# Reading the Surface of TsaE with a Helical Minibinder

The surface our binder covered was largely a patchwork of loops, with exposed backbone, a few hydrophobic side chains, acidic stretches of helix and scattered arginines. It belonged to TsaE, a tRNA threonylcarbamoyladenosine biosynthesis protein from Alicyclobacillus.

Here was the target: MEAREWRVDDELAMKRLGERLGALLAPGDAVLLEGPMGAGKTTFAAGVGAGAGVAQPMTSPTYVLRQEHRGRFRVAHYDLYRLYADPERPETLDLESVWALGLDDDLAGGAILLIEWPGPLAEEMEAYLRIILRPEGRARTVRAEAFGMRPESILKEWTAS

And here was the starting binder, 63 residues in three helices: QEFTEEDRRRFNRLAADAFRRENGAGEGADARARAYVERLREGLSERLKRRVLEKLEEAARAQ

Co-folded model of the target and the binder:
């Protein structure tokens, strides 16, 4: 597992960091985005969408749970928060509801996946990029952990740019 | 529920076909499709590969 950290001082920097990642993504790539409310997940996701060529700003689909976008490729954006009985206990994620949203259809259809509040879903995947946002005063720490050869390659390019 | 060799061949073929339908043909298309299939194979647990194969089969029947 390869890892990197950034200190991000404002919203623009957070969006730019997401944009650089989004430019590197291709069908089959999965980005699992973690962090408390207010940690900058929405700003980062908007950046990822912009970098992937999505014309309209991506916003967390908290009520609809899943939203599809078209950039250079299909981007499926999930926010699983409301599928937990208790979001502080990751094991309470209703995995059957995740399947009902069509995650397996998105994988079969060649989408880029961006998943907020992924919980134990990571255990169903062998390769992914895990992004962890943490507040640090007015700044944020962005930690990226790459699992698998493709995610490690993405992380290397992301940090070189 | 491990993949048989037939399941693996079907997965690879159907995933490549789905990629080409979504992303077109042209120069380099076969290489890009192979890269996509490899990403799916690397990125999915055996259980999730089974689910994806079922969806690929459903999509193929609708063609």
């Amino acid at each position: 597992m390869e890892a990197r950290e950034w200190r991000v001082d404002d919203e623009l920097a957070m969006k730019r960091l997401g944009e650089r990642l989004g430019a590197l993504l291709a069908p089959g790539d999965a980005v699992l985005l973690e962090g408390p409310m207010g940690a900058g997940k929405t700003t980062f996701a908007a950046g990822v969408g912009a970098g992937a060529g999505v014309a309209q700003p991506m916003t967390s689909p908290t009520y609809v749970l899943r939203q599809e976008h078209r950039g250079r490729f299909r981007v499926a954006h999930y926010d699983l928060y409301r599928l937990y009985a208790d979001p502080e206990r990751p094991e309470t994620l209703d995995l059957e509801s995740v399947w009902a949203l069509g995650l397996d259809d998105d994988l079969a259809g060649g989408a880029i996946l961006l998943i907020e509040w992924p919980g134990p879903l990571a255990e169903e995947m062998e390769a992914y990029l895990r992004i962890i946002l943490r507040p640090e005063g007015r700044a944020r720490t962005v930690r990226a952990e790459a699992f698998g050869m493709r995610p490690e390659s993405i992380l290397k390019e992301w940090t070189a740019s | 529920q491990e993949f048989t060799e037939e399941d693996r061949r079907r997965f690879n073929r159907l995933a490549a076909d789905a990629f080409r339908r979504e992303n077109g043909a042209g120069e380099g298309a076969d290489a890009r499709a192979r890269a996509y299939v490899e990403r799916l194979r690397e990125g999915l647990s055996e259980r999730l590969k089974r689910r994806v194969l079922e969806k690929l089969e459903e999509a193929a029947r609708a063609q």

Every structure and binding outcome here was predicted by computer, and none was measured. Each variant was built on the best design so far, which I'll call the reference.

## 1. Ser45Phe + Arg47Tyr

In terms of predicted binding, Ser45Phe + Arg47Tyr was a large step backward. Binder Ser45, in the loop before helix 3, had hydrogen-bonded to the backbone of target Glu124, while Arg47, on that helix, formed a salt bridge with the same glutamate. With both made aromatic, the binder could not be placed reliably, so I can't blame either swap individually.

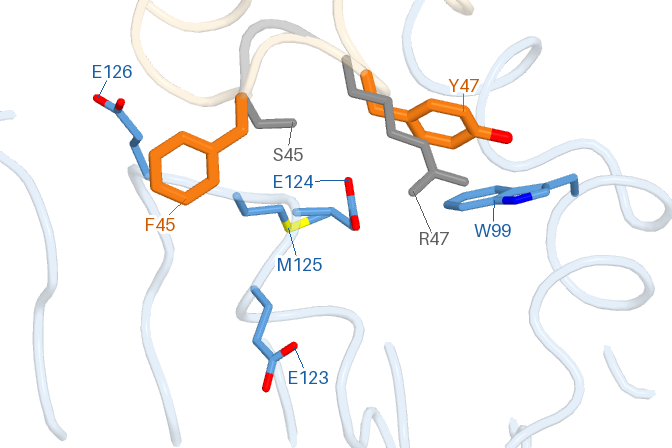
Ser45Phe + Arg47Tyr near target Trp99 and Glu124, with old side chains gray, new ones orange and target residues blue. Throughout, dashed lines are the polar contacts of just the one model drawn; only those that persist from model to model count as bonds in the text.

## 2. Glu22Arg

For Glu22Arg, predicted binding moved downward. Glu22, on binder helix 1, had paired with target Arg70 and rested against target Arg74. Arginine reached target Gly109 but lost the salt bridge and put positive charge beside Arg74, probably a poor match for this basic patch.

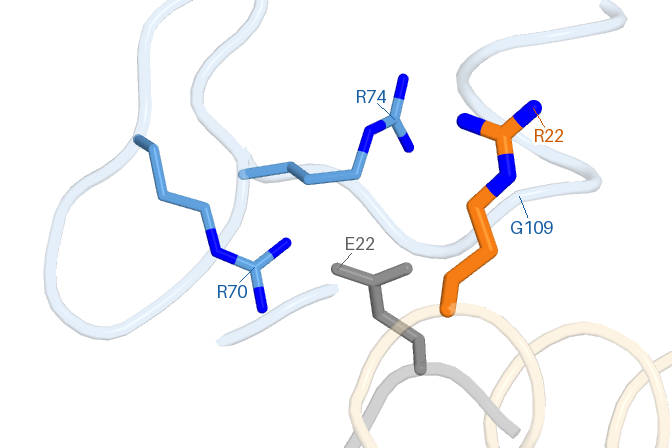
Glu22Arg with target Arg70, Arg74 and Gly109.

## 3. Ser45Thr

According to the model, Ser45Thr probably boosted affinity. Threonine preserved the binder loop's hydrogen bonds to target Glu124 and extended its packing to target Met125 and Glu126. The extra methyl group apparently added contact without sacrificing the hydroxyl. This variant became the reference.

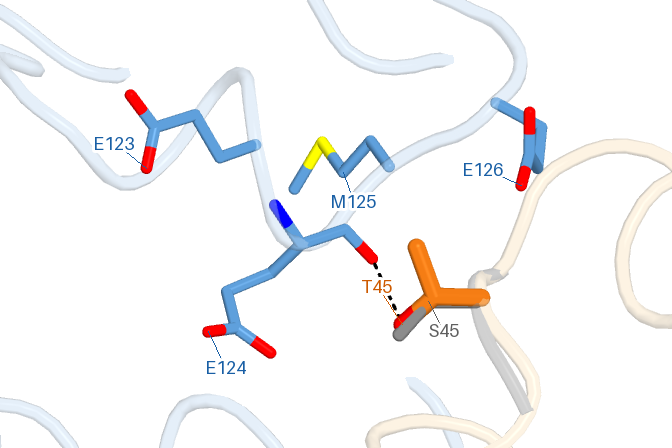
Ser45Thr beside target Glu124, Met125 and Glu126.

## 4. Glu22Pro

In the modelled complex, Glu22Pro was an affinity-reducing change. The binder's glutamate had held target Arg70 through both a salt bridge and a backbone hydrogen bond, whereas proline made no lasting contact. Losing that pairing was a likely cause, and proline may also have strained helix 1.

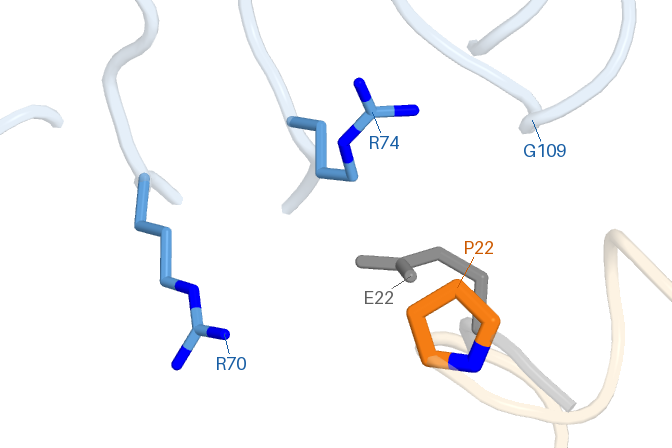
Glu22Pro near target Arg70, Arg74 and Gly109.

## 5. Tyr36Leu + Arg39Tyr

The Tyr36Leu + Arg39Tyr swaps were predicted to reduce affinity sharply. Both sat on binder helix 2. Tyr36 had covered target Pro27, Gly28 and Gly110 and hydrogen-bonded to nearby backbone, while Arg39 bonded to the backbone of that same proline. The variant gave no trustworthy bound arrangement, leaving us no new contacts to interpret.

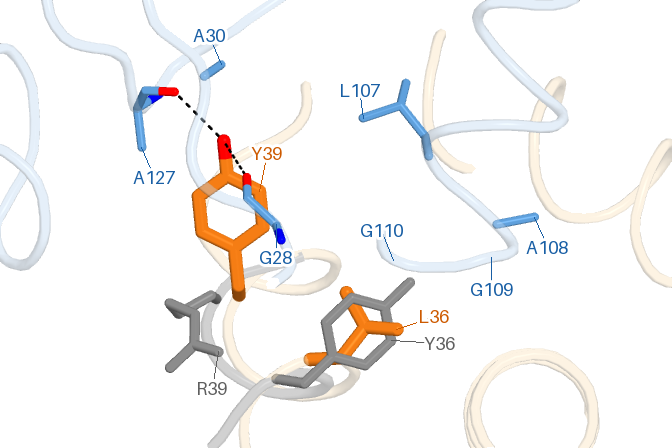
Tyr36Leu + Arg39Tyr with target Gly28, Leu107, Gly110 and Ala127.

## 6. Tyr36Leu + Lys55Arg

When Tyr36Leu + Lys55Arg was modelled, the complex was strongly destabilized. On binder helix 3, arginine kept lysine's salt bridge to target Asp105. Leucine, however, gave up target Gly28 and the hydrogen bonds to the backbone of target Leu107 and Gly110. I suspect it covered these glycine-rich loops less well than a flat ring, although neither swap was tested alone.

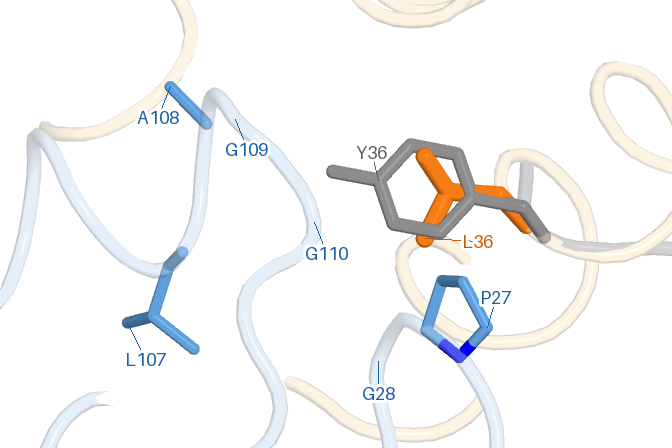
Tyr36Leu among target Pro27, Gly28, Leu107 and Gly110.

## 7. Ala18Arg

For predicted binding, Ala18Arg was an improvement over the reference. Alanine, on binder helix 1, had only grazed target Ala108. Arginine lay along target Ala108 and Gly109 and formed a salt bridge with target Asp105.

Notice how the neighbors responded: binder Lys55 lost its own bridge to that aspartate, and binder Glu22 switched from target Arg70 to Arg74. The added reach seemingly outweighed having another positive charge near Arg74. The swap joined Thr45 in the reference.

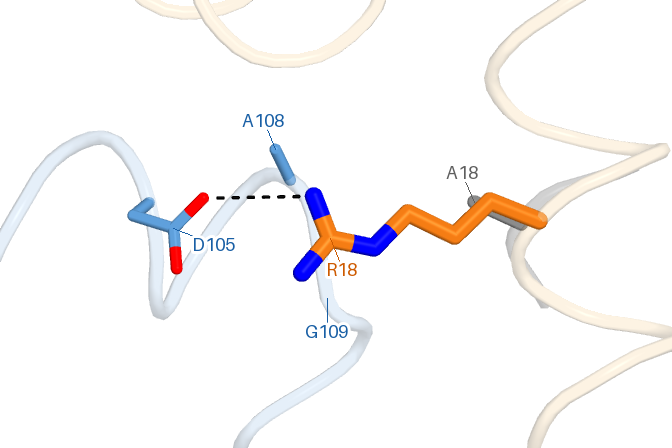
Ala18Arg with target Asp105, Ala108 and Gly109.

## 8. Leu44Arg

With Leu44Arg, computed binding went down. Leucine, in the binder's loop, had nestled against target Leu107. Arginine instead touched target Met125 and hydrogen-bonded to the backbone of target Gly28 and Ala127. Those bonds perhaps failed to repay the loss of hydrophobic contact and the cost of drawing a charge out of water.

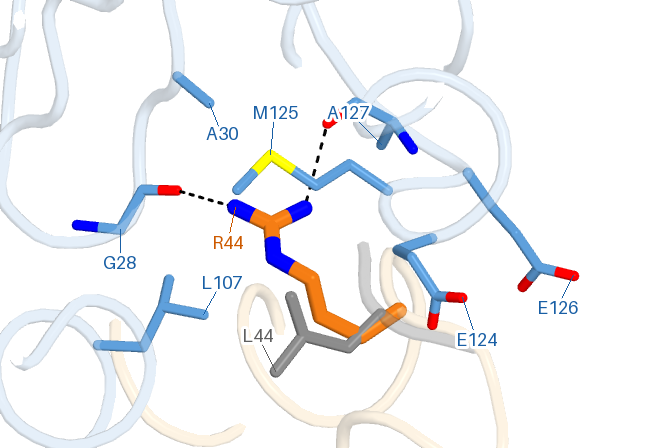
Leu44Arg amid target Gly28, Leu107, Met125 and Ala127.

## 9. Arg18Lys + Leu48Phe

The model indicated that Arg18Lys + Leu48Phe probably lowered affinity a great deal. Lysine retained the bridge to target Asp105. Phenylalanine, on binder helix 3, stayed against target Trp99 but traded target Leu107 for Leu121, and binder Thr45 lost its packing with target Met125 and Glu126. The bulkier ring may have displaced the loop, but the pairing left responsibility open.

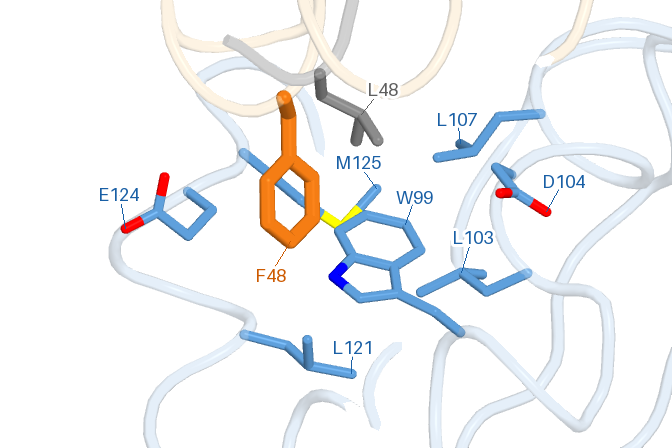
Leu48Phe with target Trp99, Leu107, Leu121 and Glu124.

## 10. Arg39Leu

Arg39Leu came out of the prediction as an affinity-reducing swap. On binder helix 2, arginine had hydrogen-bonded to the backbone of target Pro27 while leaning against target Arg150. Leucine lost that bond, kept the Arg150 contact and added target Gly28. So removing an apparent repulsion between arginines brought no net benefit.

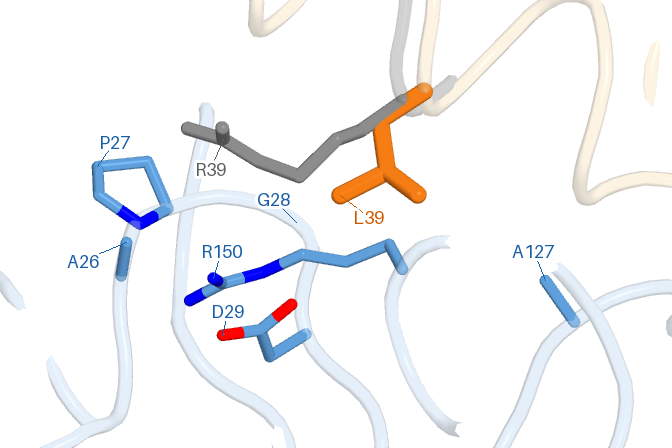
Arg39Leu near target Pro27, Gly28 and Arg150.

## 11. Arg39Lys

The Arg39Lys swap greatly reduced predicted affinity. Yet lysine kept the hydrogen bond to target Pro27 and even gained a salt bridge with target Asp29. Binder Tyr36 did lose a bond to the backbone of target Ala108, but the contacts didn't explain so large a drop.

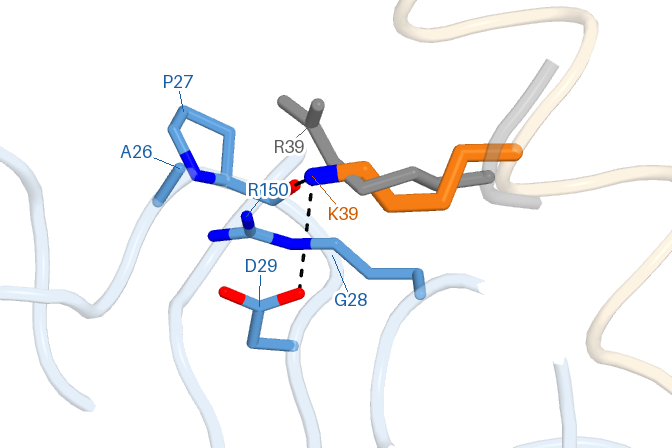
Arg39Lys with target Pro27, Asp29 and Arg150.

## 12. Tyr36Phe + Glu57Arg

When Tyr36Phe + Glu57Arg was modelled, the complex was about as stable as before. Position 57, on binder helix 3, made no persistent target contact in either form. Phenylalanine lost tyrosine's hydrogen bonds but still covered target Pro27, Gly28 and Gly110, suggesting that the ring mattered more than its hydroxyl. The reference stayed as it was.

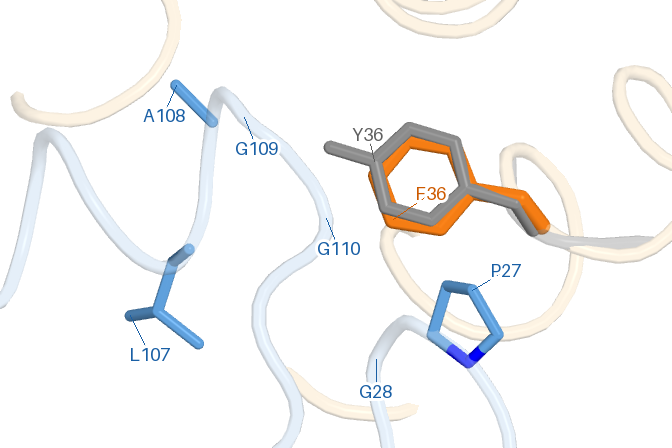
Tyr36Phe beside target Pro27, Gly28 and Gly110.

## 13. Arg39Glu

In predicted binding, Arg39Glu was a step back from the reference. You might expect glutamate to pair with target Arg150, but it touched that residue without a salt bridge, and the bond to target Pro27 disappeared. With leucine and lysine also falling short, I infer that this site favored arginine's particular length and flat, hydrogen-bonding tip.

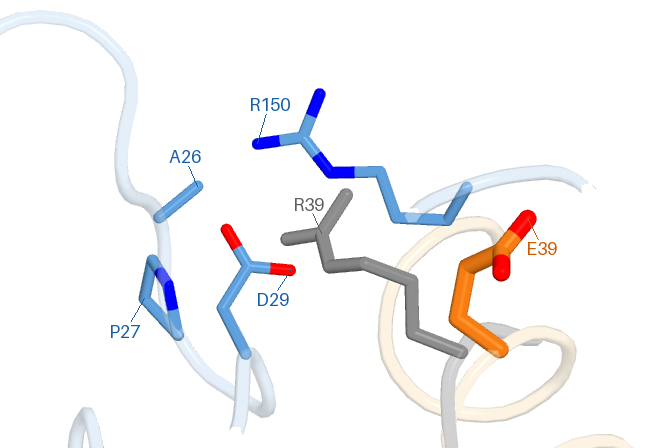
Arg39Glu near target Pro27, Asp29 and Arg150.

## 14. Thr45Ile

Thr45Ile sent predicted binding steeply downward. Isoleucine branches like threonine but has no hydroxyl. It still touched target Glu124 and Glu126, but lost target Met125 and the hydrogen bonds to Glu124, including the one between backbones. A small hydroxyl-bearing residue, serine or threonine, probably helped seat this binder loop.

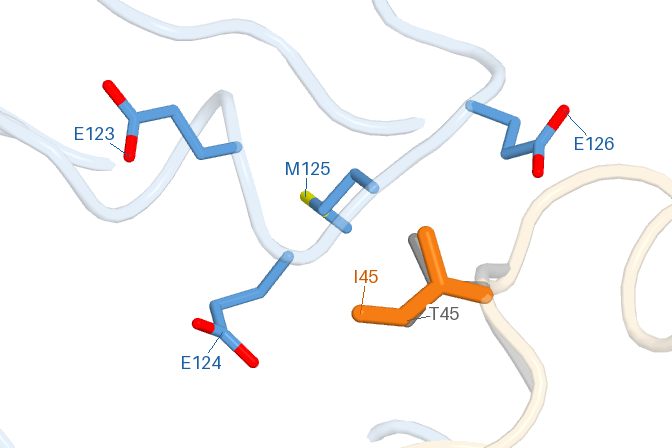
Thr45Ile with target Glu124, Met125 and Glu126.

## 15. Glu22Tyr + Glu42Gln

By the model's estimate, Glu22Tyr + Glu42Gln probably cut affinity severely. Position 42, on binder helix 2, only brushed target Glu126 and Ala127 before and after. Tyrosine exchanged the salt bridge to target Arg74 for contact with target Gly109. Though not isolated here, that loss fitted the earlier evidence for an acid at binder position 22.

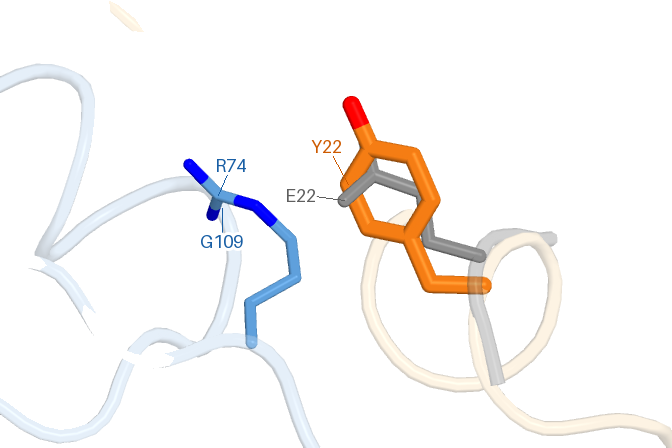
Glu22Tyr beside target Arg74 and Gly109.

## 16. Leu56Ile

In the computed complex, Leu56Ile was a strongly affinity-reducing change. Both side chains, on binder helix 3, rested against target Ala108, so the contacts offered no explanation. Isoleucine branches closer to the backbone and may have suited the helix less well, but that is conjecture.

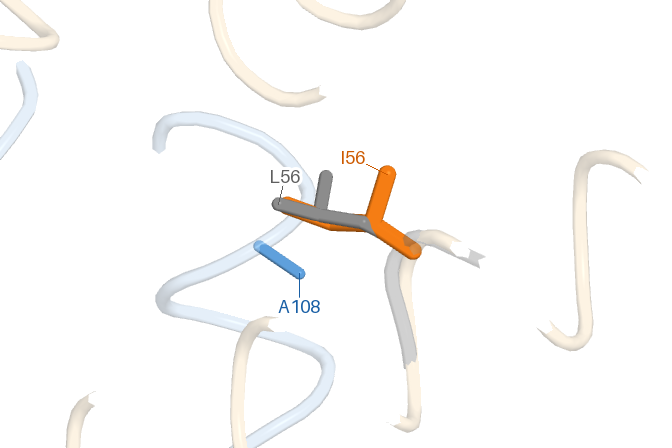
Leu56Ile next to target Ala108.

## 17. Asn23Tyr + Tyr36Phe

The Asn23Tyr + Tyr36Phe swaps enhanced predicted affinity. Asparagine, on binder helix 1, had scarcely reached target Phe73. Tyrosine settled against target Pro27, Phe73 and Gly110 and hydrogen-bonded to the backbone of target Arg74 and Gly110. Binder Phe36 kept the ring contacts without the hydrogen bonds, and binder Glu22 moved its salt bridge back to target Arg70.

Since Tyr36Phe had appeared in a neutral variant, the new tyrosine was the likelier contributor, though the swaps may have cooperated. Both entered the reference.

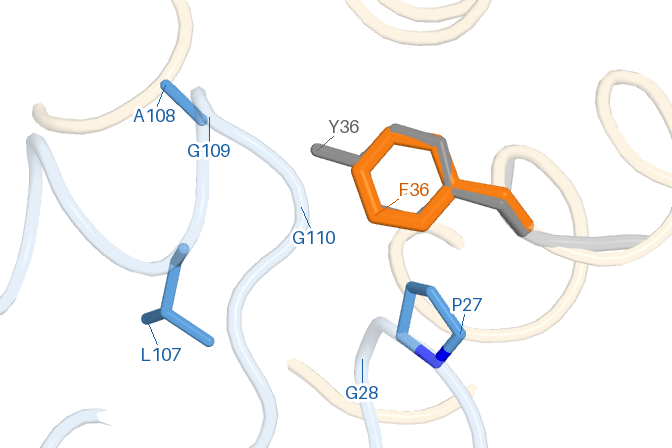
Tyr36Phe among target Pro27, Gly28, Leu107 and Gly110.

## 18. Leu40His + Arg51Asn

When Leu40His + Arg51Asn was modelled, the complex was greatly destabilized. On binder helix 2, histidine turned a glancing contact with target Leu107 into packing and a hydrogen bond to its backbone. On helix 3, the shorter asparagine lost arginine's salt bridge to target Asp104 and its contact with target Trp99. The binder's rings at 23 and 36 also shed some packing. Either swap could have done the damage.

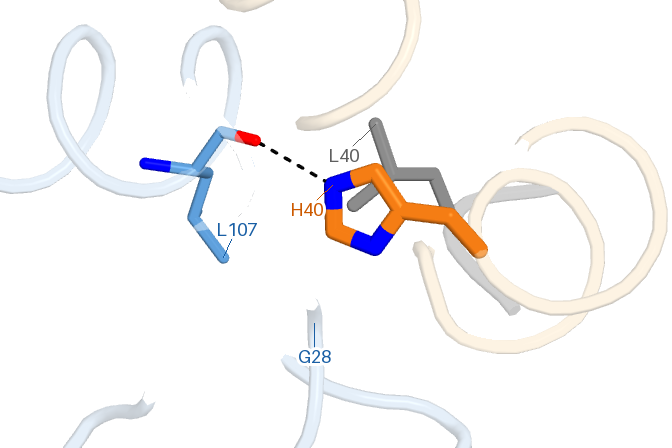
Leu40His with target Gly28 and Leu107.

## What this target wants from a binder

The best design carried Ala18Arg + Asn23Tyr + Tyr36Phe + Ser45Thr and was predicted to bind far better than the start, with a confidently modelled interface.

Here was its sequence: QEFTEEDRRRFNRLAADRFRREYGAGEGADARARAFVERLREGLTERLKRRVLEKLEEAARAQ

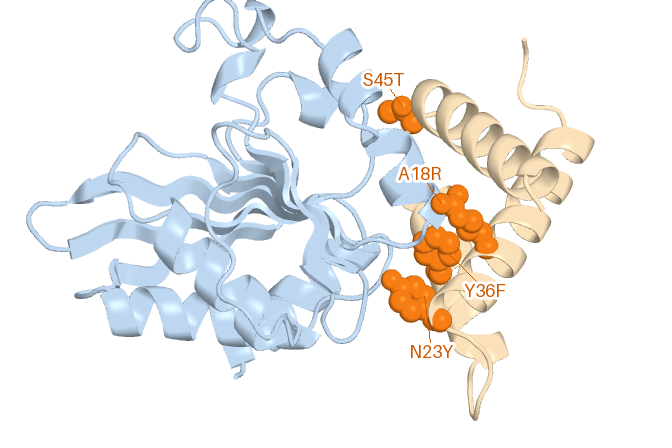
The whole final complex, with the target pale blue, the binder pale orange and side chains that differ from the start as orange spheres.

So what should you take away? The predictions favored aromatic rings at binder positions 23 and 36, spread over the target loops around Pro27 and Gly110. They favored threonine at binder position 45, hydrogen-bonded to the backbone of target Glu124. They also favored keeping leucines at binder positions 44, 48 and 56, along the hydrophobic patch of target Trp99, Leu107 and Ala108.

Among charges, the preferred binder had Arg18 facing target Asp105, Glu22 facing target Arg70 and Arg74, and specifically arginine at 39. It also retained Arg47 and Arg51 opposite target Glu124 and Asp104, although these were altered only in paired swaps.

The predictions argued against removing the acid at binder position 22, the ring at 36 or the hydroxyl at 45, and against putting arginine at 44. And they gave reason to distrust swaps that merely look conservative: Arg39Lys and Leu56Ile each carried a large predicted cost.